The surface this minibinder covers on a phosphoserine phosphatase from Pseudomonadota is mostly helical. A stretch of alanine, proline, leucine and methionine forms its nonpolar middle, with acidic side chains and several arginines around it.

The target's sequence is: MKARKARFDAVCFDFDSTLTGLEGIDELARRAGVETAIAPLTALAMDGAVALDEVYSRRLEILRPDRAAVSWLGARYLEEMVPGADTTVDALHQAGVAVYIVSGGLREAILPSAAKLGILPERVHAVGIEFGADGLFKDFDRISPLVKSDGKAVICHTLFQDHGAIALVGDGSSDVAAKTSGAYVIGFGGVAAREIVRREADIFISGPSLTGILDVLFEGPKPT

The starting binder, 86 residues long, is: SEEEELRRRMRYSIEFLQKRYGMTPEQAAEALLEAIKKIYEEELARYPPGSKEYEEKKKEYEKKLKLNEKIYEEVKKELEEEEKKQ

Computed backbone of the complex, before any changes:
Amino acid sequence: MKARKARFDAVCFDFDSTLTGLEGIDELARRAGVETAIAPLTALAMDGAVALDEVYSRRLEILRPDRAAVSWLGARYLEEMVPGADTTVDALHQAGVAVYIVSGGLREAILPSAAKLGILPERVHAVGIEFGADGLFKDFDRISPLVKSDGKAVICHTLFQDHGAIALVGDGSSDVAAKTSGAYVIGFGGVAAREIVRREADIFISGPSLTGILDVLFEGPKPT
Amino acid sequence: SEEEELRRRMRYSIEFLQKRYGMTPEQAAEALLEAIKKIYEEELARYPPGSKEYEEKKKEYEKKLKLNEKIYEEVKKELEEEEKKQ
């Protein structure tokens, strides 16, 4: 029996297209029948042609997801978890590694998947949504760093200061932007293989299973 | 260059809309330009008409929109030509 040492004190996961095979805003748009209005905004946010926080707000004001829609998305996320996500998070937990979710997605929709993975609610950094007493959309956390393109870097920098060695696993340009935080960025291409991520991440793992990142996370003891 | 990186990103956006929503390159380019135009109009409306800030942003957005139109047209044509070869 040979225990492998973790290379990192904490690992942060993007959620959409990394722990789950879905993009949550697009799923909500499909449900609401507003895909035509939402789709180009999503594309613009992904490529950085327009400021992310402006696109985020515009998509939410078109969608105005109620409590039922967010609950539905939570169930959809559970149905579409990426192969090997549970195995990977279990291995990290068994090694005593702190596991976080750091996402621009809707926190309330992510929490059921986090619970299934054994990730505590306080380690789920995502965008909060507010409902009125009638369950209708009221607002979202407009001041969250995670509505902006550099928000993951902000959150990961805080975690870097708290933990020391951290990794971020993600699929998008906002994930590779987090390299400035001190995080080691692992690009995951099992859902969407993006050229900017392949080019700019510290390492790229093509998938399809998320377990492919374990050899990056657990190779022998770090030099001291 | 900055323009080469923008072209790469715009091509990705068109391909994303093709793969996920079944749009043609023409449909995707049109949808993206329409969204950008609307965003710029709404952002510009935040400034008092006739102010210094309004005029500066108007010129900025007009320049950016022309560049976007040019690049989306070029990328659309490239993708259409690639589809003919397949």
């Amino acid at each position: 029996m040979k225990a492998r040492k973790a290379r990192f004190d904490a690992v942060c996961f993007d959620f959409d297209s990394t722990l789950t095979g879905l993009e949550g805003i697009d799923e909500l748009a499909r449900r609401a029948g507003v895909e035509t209005a939402i789709a180009p905004l999503t594309a613009l946010a992904m490529d950085g042609a327009v400021a992310l926080d402006e696109v985020y707000s515009r998509r939410l004001e078109i969608l105005r997801p109620d409590r039922a829609a967010v609950s539905w998305l939570g169930a959809r996320y559970l149905e579409e978890m990426v192969p090997g996500a549970d195995t990977t998070v279990d291995a990290l937990h068994q090694a005593g590694v702190a596991v976080y979710i750091v996402s621009g997605g809707l926190r309330e929709a992510i929490l059921p998947s986090a619970a299934k993975l054994g990730i505590l609610p306080e380690r789920v950094h995502a965008v909060g949504i507010e409902f009125g007493a009638d369950g209708l959309f009221k607002d979202f956390d407009r001041i969250s760093p995670l509505v902006k393109s550099d928000g993951k870097a902000v959150i990961c920098h805080t975690l870097f200061q708290d933990h020391g060695a951290i990794a971020l696993v993600g699929d998008g340009s906002s994930d590779v932007a987090a390299k400035t935080s001190g995080a080691y960025v692992i690009g995951f291409g099992g859902v969407a293989a993006r050229e900017i991520v392949r080019r700019e991440a510290d390492i790229f793992i093509s998938g399809p299973s998320l377990t492919g990142i374990l050899d990056v996370l657990f190779e022998g003891p770090k030099p001291t | 260059s900055e323009e080469e990186e923008l072209r790469r990103r715009m091509r990705y956006s068109i391909e994303f809309l093709q793969k996920r929503y079944g749009m043609t390159p023409e449909q995707a380019a049109e949808a993206l330009l329409e969204a950008i135009k609307k965003i710029y109009e709404e952002e510009l409306a935040r400034y008092p008409p006739g102010s210094k800030e309004y005029e500066e942003k108007k010129k900025e957005y007009e320049k950016k929109l022309k560049l976007n139109e040019k690049i989306y047209e070029e990328v659309k044509k490239e993708l259409e030509e690639e589809e003919k070869k397949q």

Every structure here, and every gain, loss or tie in binding, is a computational estimate rather than a measurement. Each trial makes replacements in the parent, the best binder so far, and is compared with it.

## Trial 1: Proline and nonpolar swaps

Binder F16 rests on target T42, A43 and M46, and binder R20 forms a salt bridge with target D26. Binder L32 and A35 both meet target P40. What does F16->A/R20->P/L32->V/A35->V do to binding?

It impairs predicted binding severely, and no reliable complex emerges. Removing a large ring and putting proline in a helix are both plausible causes, though the trial cannot separate the four changes.

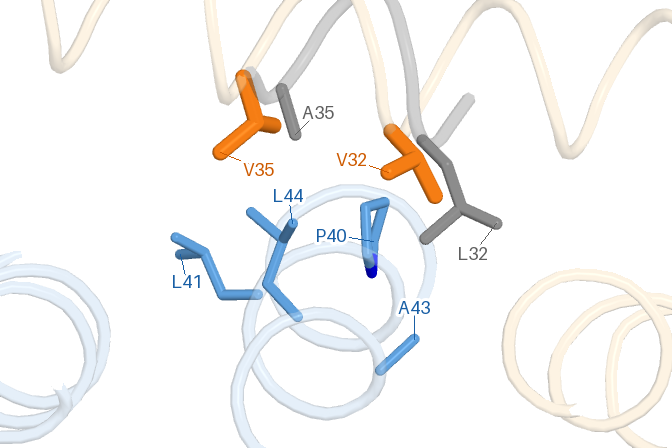
L32->V/A35->V near target P40, L41, A43 and L44, with old side chains gray, new ones orange and target residues blue. Throughout, dashed lines are the polar contacts of just the one model drawn; the text counts only contacts that most of the models share.

## Trial 2: Two valines

In helix 1, binder Y12 hydrogen-bonds to target R194, while in helix 2, A35 sits against target P40. Is there any benefit from Y12->V/A35->V?

None: the pair is a predicted liability. V35 adds contacts with target L41 and L44, but V12 has no steady partner. The extra packing may not repay the loss of the tyrosine's reach.

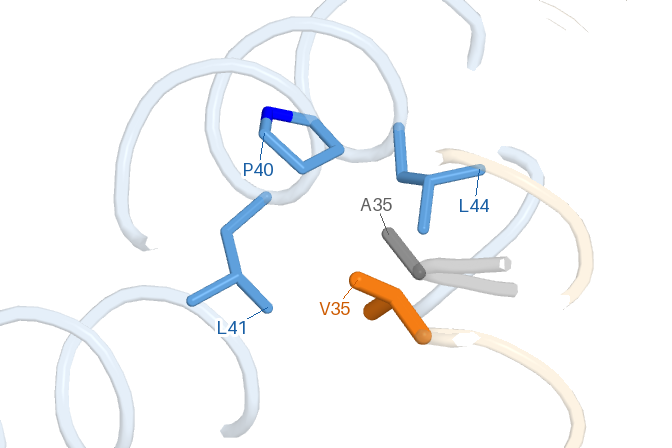
A35->V with target P40, L41 and L44.

## Trial 3: Moving a ring along helix 1

Binder E5 and E42 pair with target R199 and R58, respectively. Binder L17 lies on target A39 and A43, and binder Y21 hydrogen-bonds to target D26. Is E5->Q/L17->F/Y21->M/E42->D a poorer binder than the parent?

Yes, it is predicted to be far poorer. Its placement is too uncertain to read contacts from, but methionine cannot reproduce the tyrosine's hydrogen bond, which may contribute.

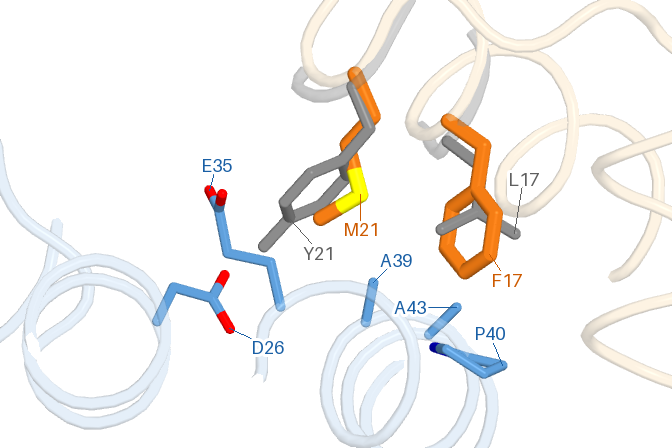
Y21->M/L17->F, laid onto the earlier design's pose, with target D26, E35, A39, P40 and A43.

## Trial 4: Rings at 17 and 20

Binder L17 covers two target alanines, and binder R20 leans on target E23 and D26. Would ordering L17->F/R20->H give you a better binder?

No, the prediction is a much worse one, with no dependable docking arrangement. Phenylalanine may be too bulky here, and the shorter, mostly neutral histidine is unlikely to preserve the salt bridge to target D26.

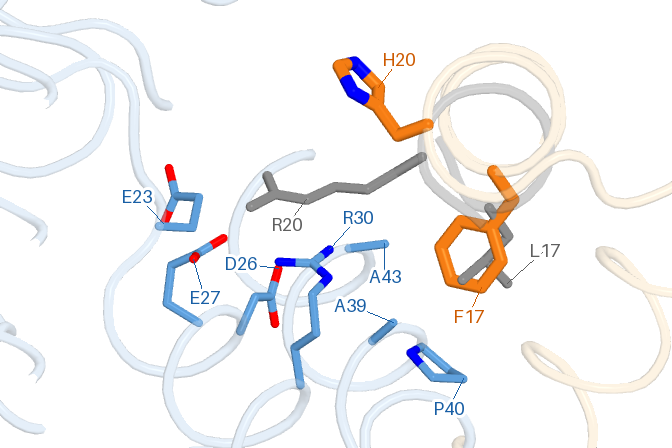
L17->F/R20->H among target residues including E23, D26, A39 and A43.

## Trial 5: More aromatic side chains

Binder F16 covers target T42, A43 and M46, and binder I39 meets target L41, V50 and R58. Binder E42 and E43 both pair with that arginine. How does F16->Y/I39->L/E42->F/E43->Y affect binding?

Predicted binding is impaired. L39 keeps the same partners, but both salt bridges disappear. Y16 gains a hydrogen bond to target D26 as binder Y21 loses its own, suggesting that the tyrosines compete.

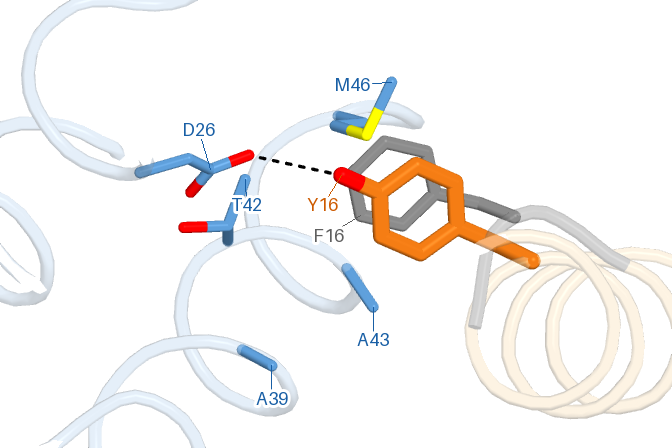
F16->Y with target D26, A39, T42, A43 and M46.

## Trial 6: Positions 5 and 31

Binder E5 forms a salt bridge with target R199, and binder A31 touches target P40. After E5->R/A31->L, how well does the design bind?

Probably less well than before, by the prediction. L31 extends to target T36, but R5 finds no lasting contact and binder Y21 comes away from target E35. Giving up the charge pair may outweigh the new packing.

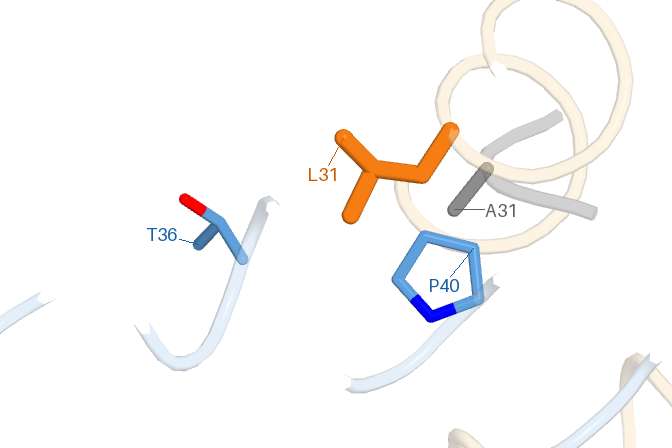
A31->L beside target T36 and P40.

## Trial 7: Lysine and alanine

Binder R8 lies near another positive charge, target R199. Binder S13 hydrogen-bonds to target D47 and the backbone of target A43. What does R8->K/S13->A do to binding?

Essentially nothing, as computed, so the parent stays. K8 makes no steady contact, and A13 rests on target A43. The serine's hydrogen bonds look dispensable, perhaps because water can satisfy the same groups.

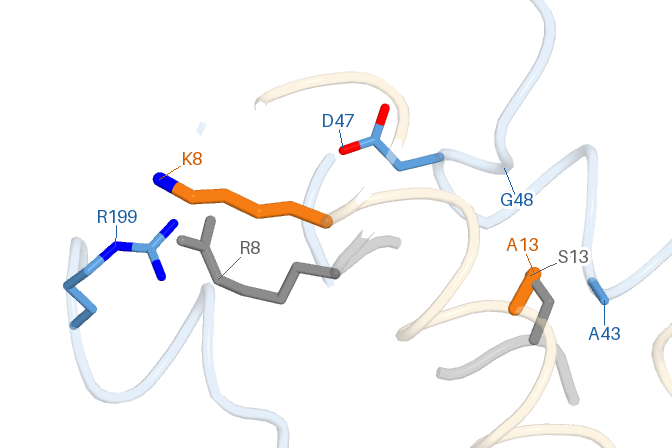
R8->K/S13->A with target A43, D47, G48 and R199.

## Trial 8: Changes in size and polarity

Binder Y12 bonds to target R194, and binder R46 pairs with target E54. Binder A35 and I39 together cover target P40, L41, V50 and R58. Is anything gained from Y12->E/A35->M/I39->Q/R46->K?

No, the set is a large predicted liability, and no trustworthy complex forms. Polar glutamine may suit this nonpolar patch badly, or methionine may crowd it, but there are no contacts to settle the matter.

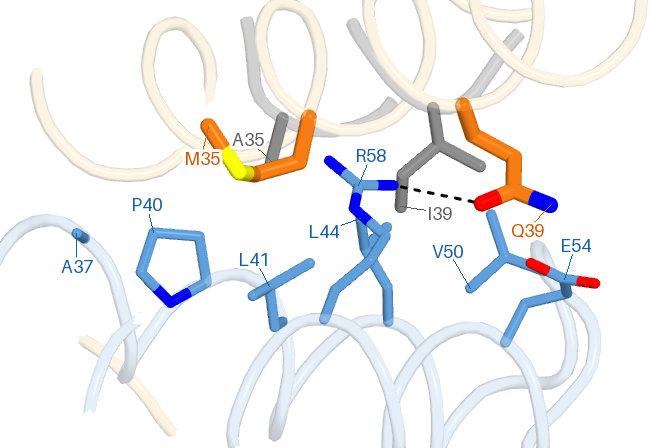
A35->M/I39->Q near target residues including P40, L41, L44 and V50.

## Trial 9: A charge reversal at 46

Binder R8 sits close to target R199, and binder R46 makes a salt bridge with target E54. Does R8->K/R46->E make a poorer binder?

No, the modelled binder is about equivalent, and neither replacement is kept. Neither new side chain holds a target contact, so the lost bridge seems to contribute little, as is common for exposed charge pairs.

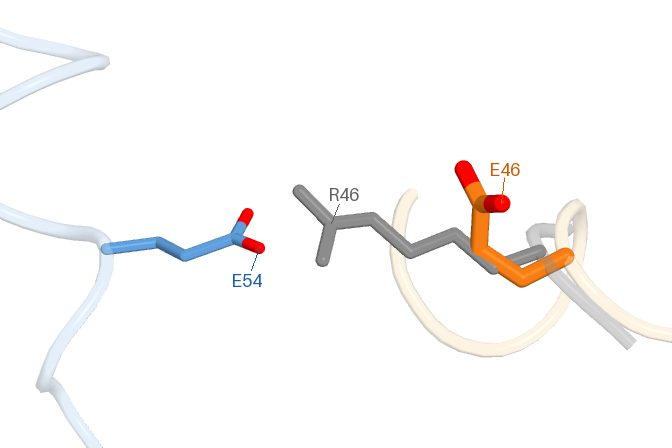
R46->E with target E54.

## Trial 10: Alanine and histidine

Binder S13 hydrogen-bonds to target A43 and D47. Binder Y21 bonds to target D26 and lies against target E35 and A39. Would ordering S13->A/Y21->H get you a better binder?

Yes, it is predicted to be better, and it becomes the parent. A13 rests on target A43, while H21 hydrogen-bonds to both target D26 and E35. Binder R20 loses its bridge to target D26 but also its closeness to target R30. Since S13->A appeared in a neutral pair earlier, histidine's two ring nitrogens offer the likelier explanation, though Y21->H is never tested alone.

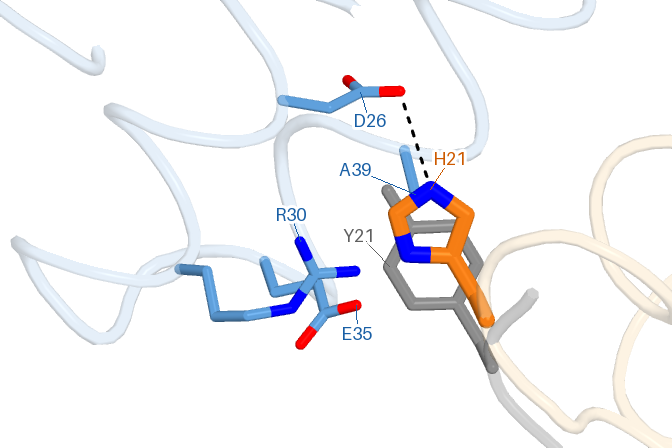
Y21->H with target D26, R30, E35 and A39.

## Trial 11: Helices 1 and 3

Binder F16 lies over target T42, A43 and M46, while binder N68, in helix 3, has no regular target partner. How does binding change with F16->W/N68->R?

Computed binding improves, and both replacements carry forward. W16 retains the old contacts and spreads to target D26 and A39. R68 forms a salt bridge with target D47 and touches target A49. The broader ring, the new charge pair or both could be responsible.

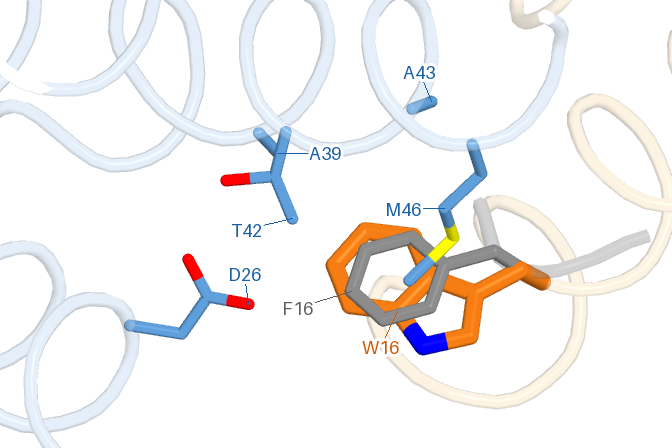
F16->W with target D26, A39, T42, A43 and M46.

## Trial 12: Trading charges on helix 2

Binder K38 has no steady contact, while E42, one turn along, pairs with target R58. How well does the design bind after K38->E/E42->R?

It is expected to bind about as well as before, so the parent stands. E38 takes over the bridge to target R58, and R42 pairs with target E54 and E61. R42 also sits near target R58, whose repulsion may offset the gain.

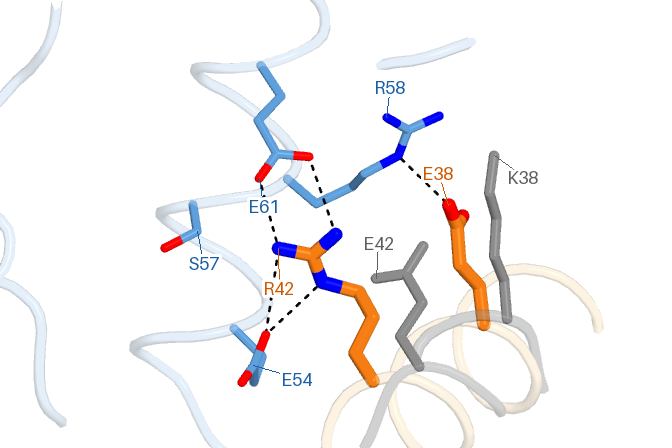
K38->E/E42->R with target E54, S57, R58 and E61, the old binder laid onto the new pose.

## Trial 13: The charge trade with two additions

Binder E15 and K38 lack steady target contacts. Binder I36 meets target L44 and A49, and binder E42 pairs with target R58. What does E15->Q/I36->S/K38->E/E42->R do to binding?

It improves predicted binding, and all four enter the parent. E38 and R42 make the same bridges as in the previous trial, so the difference points to Q15, S36 or their interplay with the charge trade. The contacts do not explain it: Q15 has no steady partner, and S36 only grazes target L44.

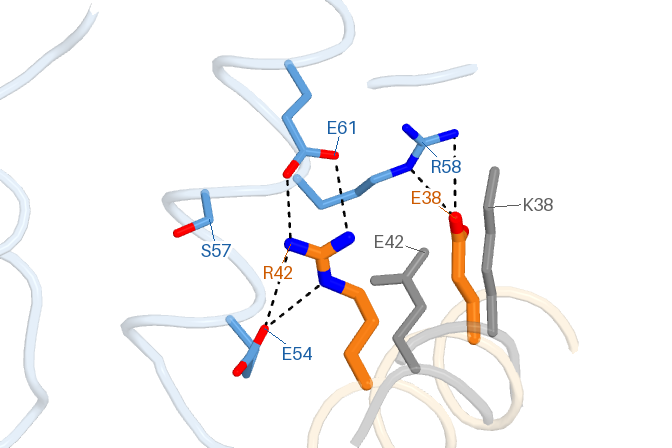
K38->E/E42->R in this variant, with target E54, S57, R58 and E61 and the old binder laid onto the new pose.

## Trial 14: Two arginines

Binder A13 sits against target A43, and binder E43 hydrogen-bonds to the backbone of target A51. Does A13->R/E43->R bring any benefit?

None: it is a major predicted liability. Yet R13 bridges to target D47, and R43 to target E54. The backbone bond to target A51 is lost, as is one from binder R9 to target D47. A long side chain at 13 may disturb the close fit between the helices.

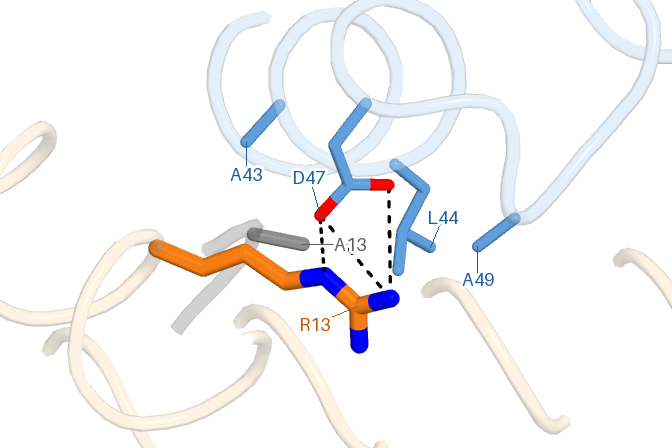
A13->R with target A43, L44, D47 and A49.

## Trial 15: Tyrosine and lysine

Binder R8 remains near target R199, and binder L32 now covers target A43 and L44. Is R8->Y/L32->K a poorer binder than the parent?

No, the two are roughly equivalent in the prediction, and the parent is retained. Y8 has no lasting contact. K32 bonds to the backbone of target A43 and pairs with target D47, which may compensate for leaving target L44.

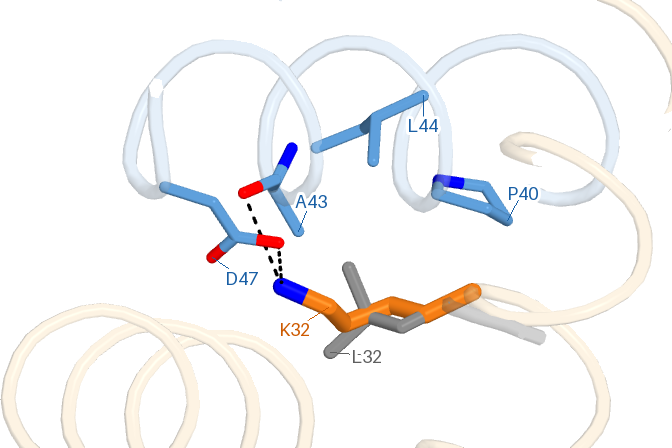
L32->K with target P40, A43, L44 and D47.

## Trial 16: Two helices and a loop

Binder L6 and R9 touch target D47, with R9 bonding to its backbone. Binder M23, in a loop, brushes target P40, and binder E43 bonds to target A51. Would ordering L6->M/R9->K/M23->H/E43->T give you a better binder?

No, the expected result is an equivalent one, and the parent stays. K9 still touches target D47, but both backbone bonds go. New hydrogen bonds from binder Y40 and Y72 to target A49 and D47, respectively, may balance the loss.

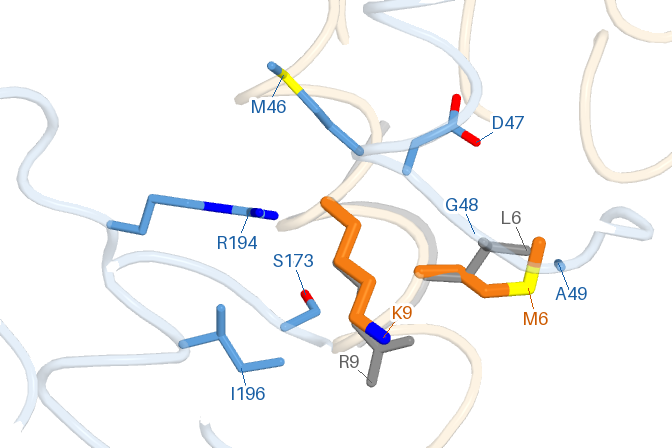
L6->M/R9->K near target residues including M46, D47, G48 and A49.

## Trial 17: Two tryptophans

Binder M10 only just reaches target D47, whereas binder I39 nestles among target L41, L44, V50, E54 and V55. What is the effect of M10->W/I39->W?

Predicted binding is greatly impaired, and neither replacement is kept. W10 bonds to the backbone of target D47, and W39 trades target L44 for R58. Meanwhile, binder W16 loses target A43 and binder L17 loses target P40, suggesting that the added bulk shifts helix 1.

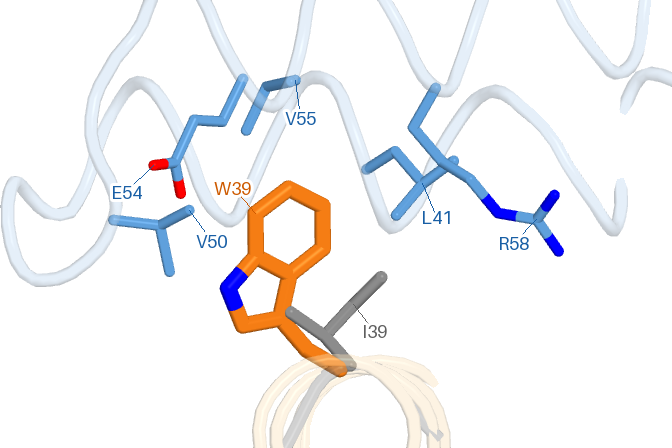
I39->W with target L41, V50, E54, V55 and R58, the old binder laid onto the new pose.

## What this target wants

The best design is the parent from trial 13, carrying S13->A/E15->Q/F16->W/Y21->H/I36->S/K38->E/E42->R/N68->R. It is predicted to bind far better than the start, with a confidently modelled interface.

Its sequence is: SEEEELRRRMRYAIQWLQKRHGMTPEQAAEALLEASKEIYERELARYPPGSKEYEEKKKEYEKKLKLREKIYEEVKKELEEEEKKQ

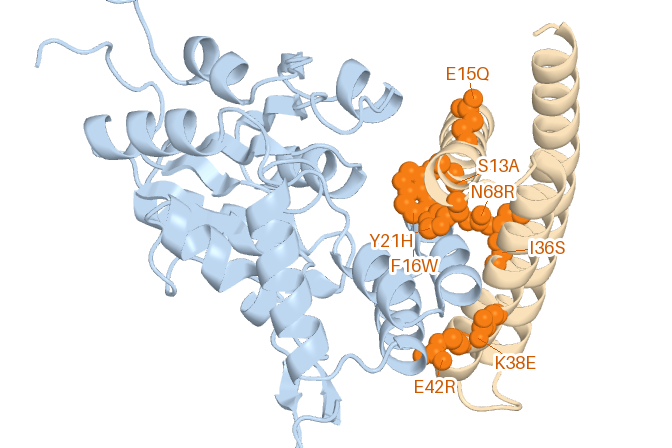
The whole final complex, with the target pale blue, the binder pale orange and side chains that differ from the start as orange spheres.

The predictions favor a closely fitted nonpolar center. On binder helix 1, that means a broad ring at 16 over target T42, A43 and M46, a small residue at 13, and leucine at 17. On helix 2, it means alanine at 35 against target P40 and isoleucine at 39 among the target's leucines and valines.

Around that center, they favor matched polar partners: binder H21 for target D26, binder R68 for target D47, and binder E5 and Y12 for target R199 and R194. Binder E38 and R42 complement target R58, E54 and E61, although that pair alone brings no predicted gain. Binder positions 8 and 46 appear forgiving, and 32 accepts a lysine that finds polar partners.

Because replacements come in groups, the cautions are inferences too. The predictions argue against proline within helix 1, extra bulk at 13, 17, 35 or 39, and removing the rings at 12 or 16. They also suggest that an extra salt bridge is a poor trade if it disturbs the central fit.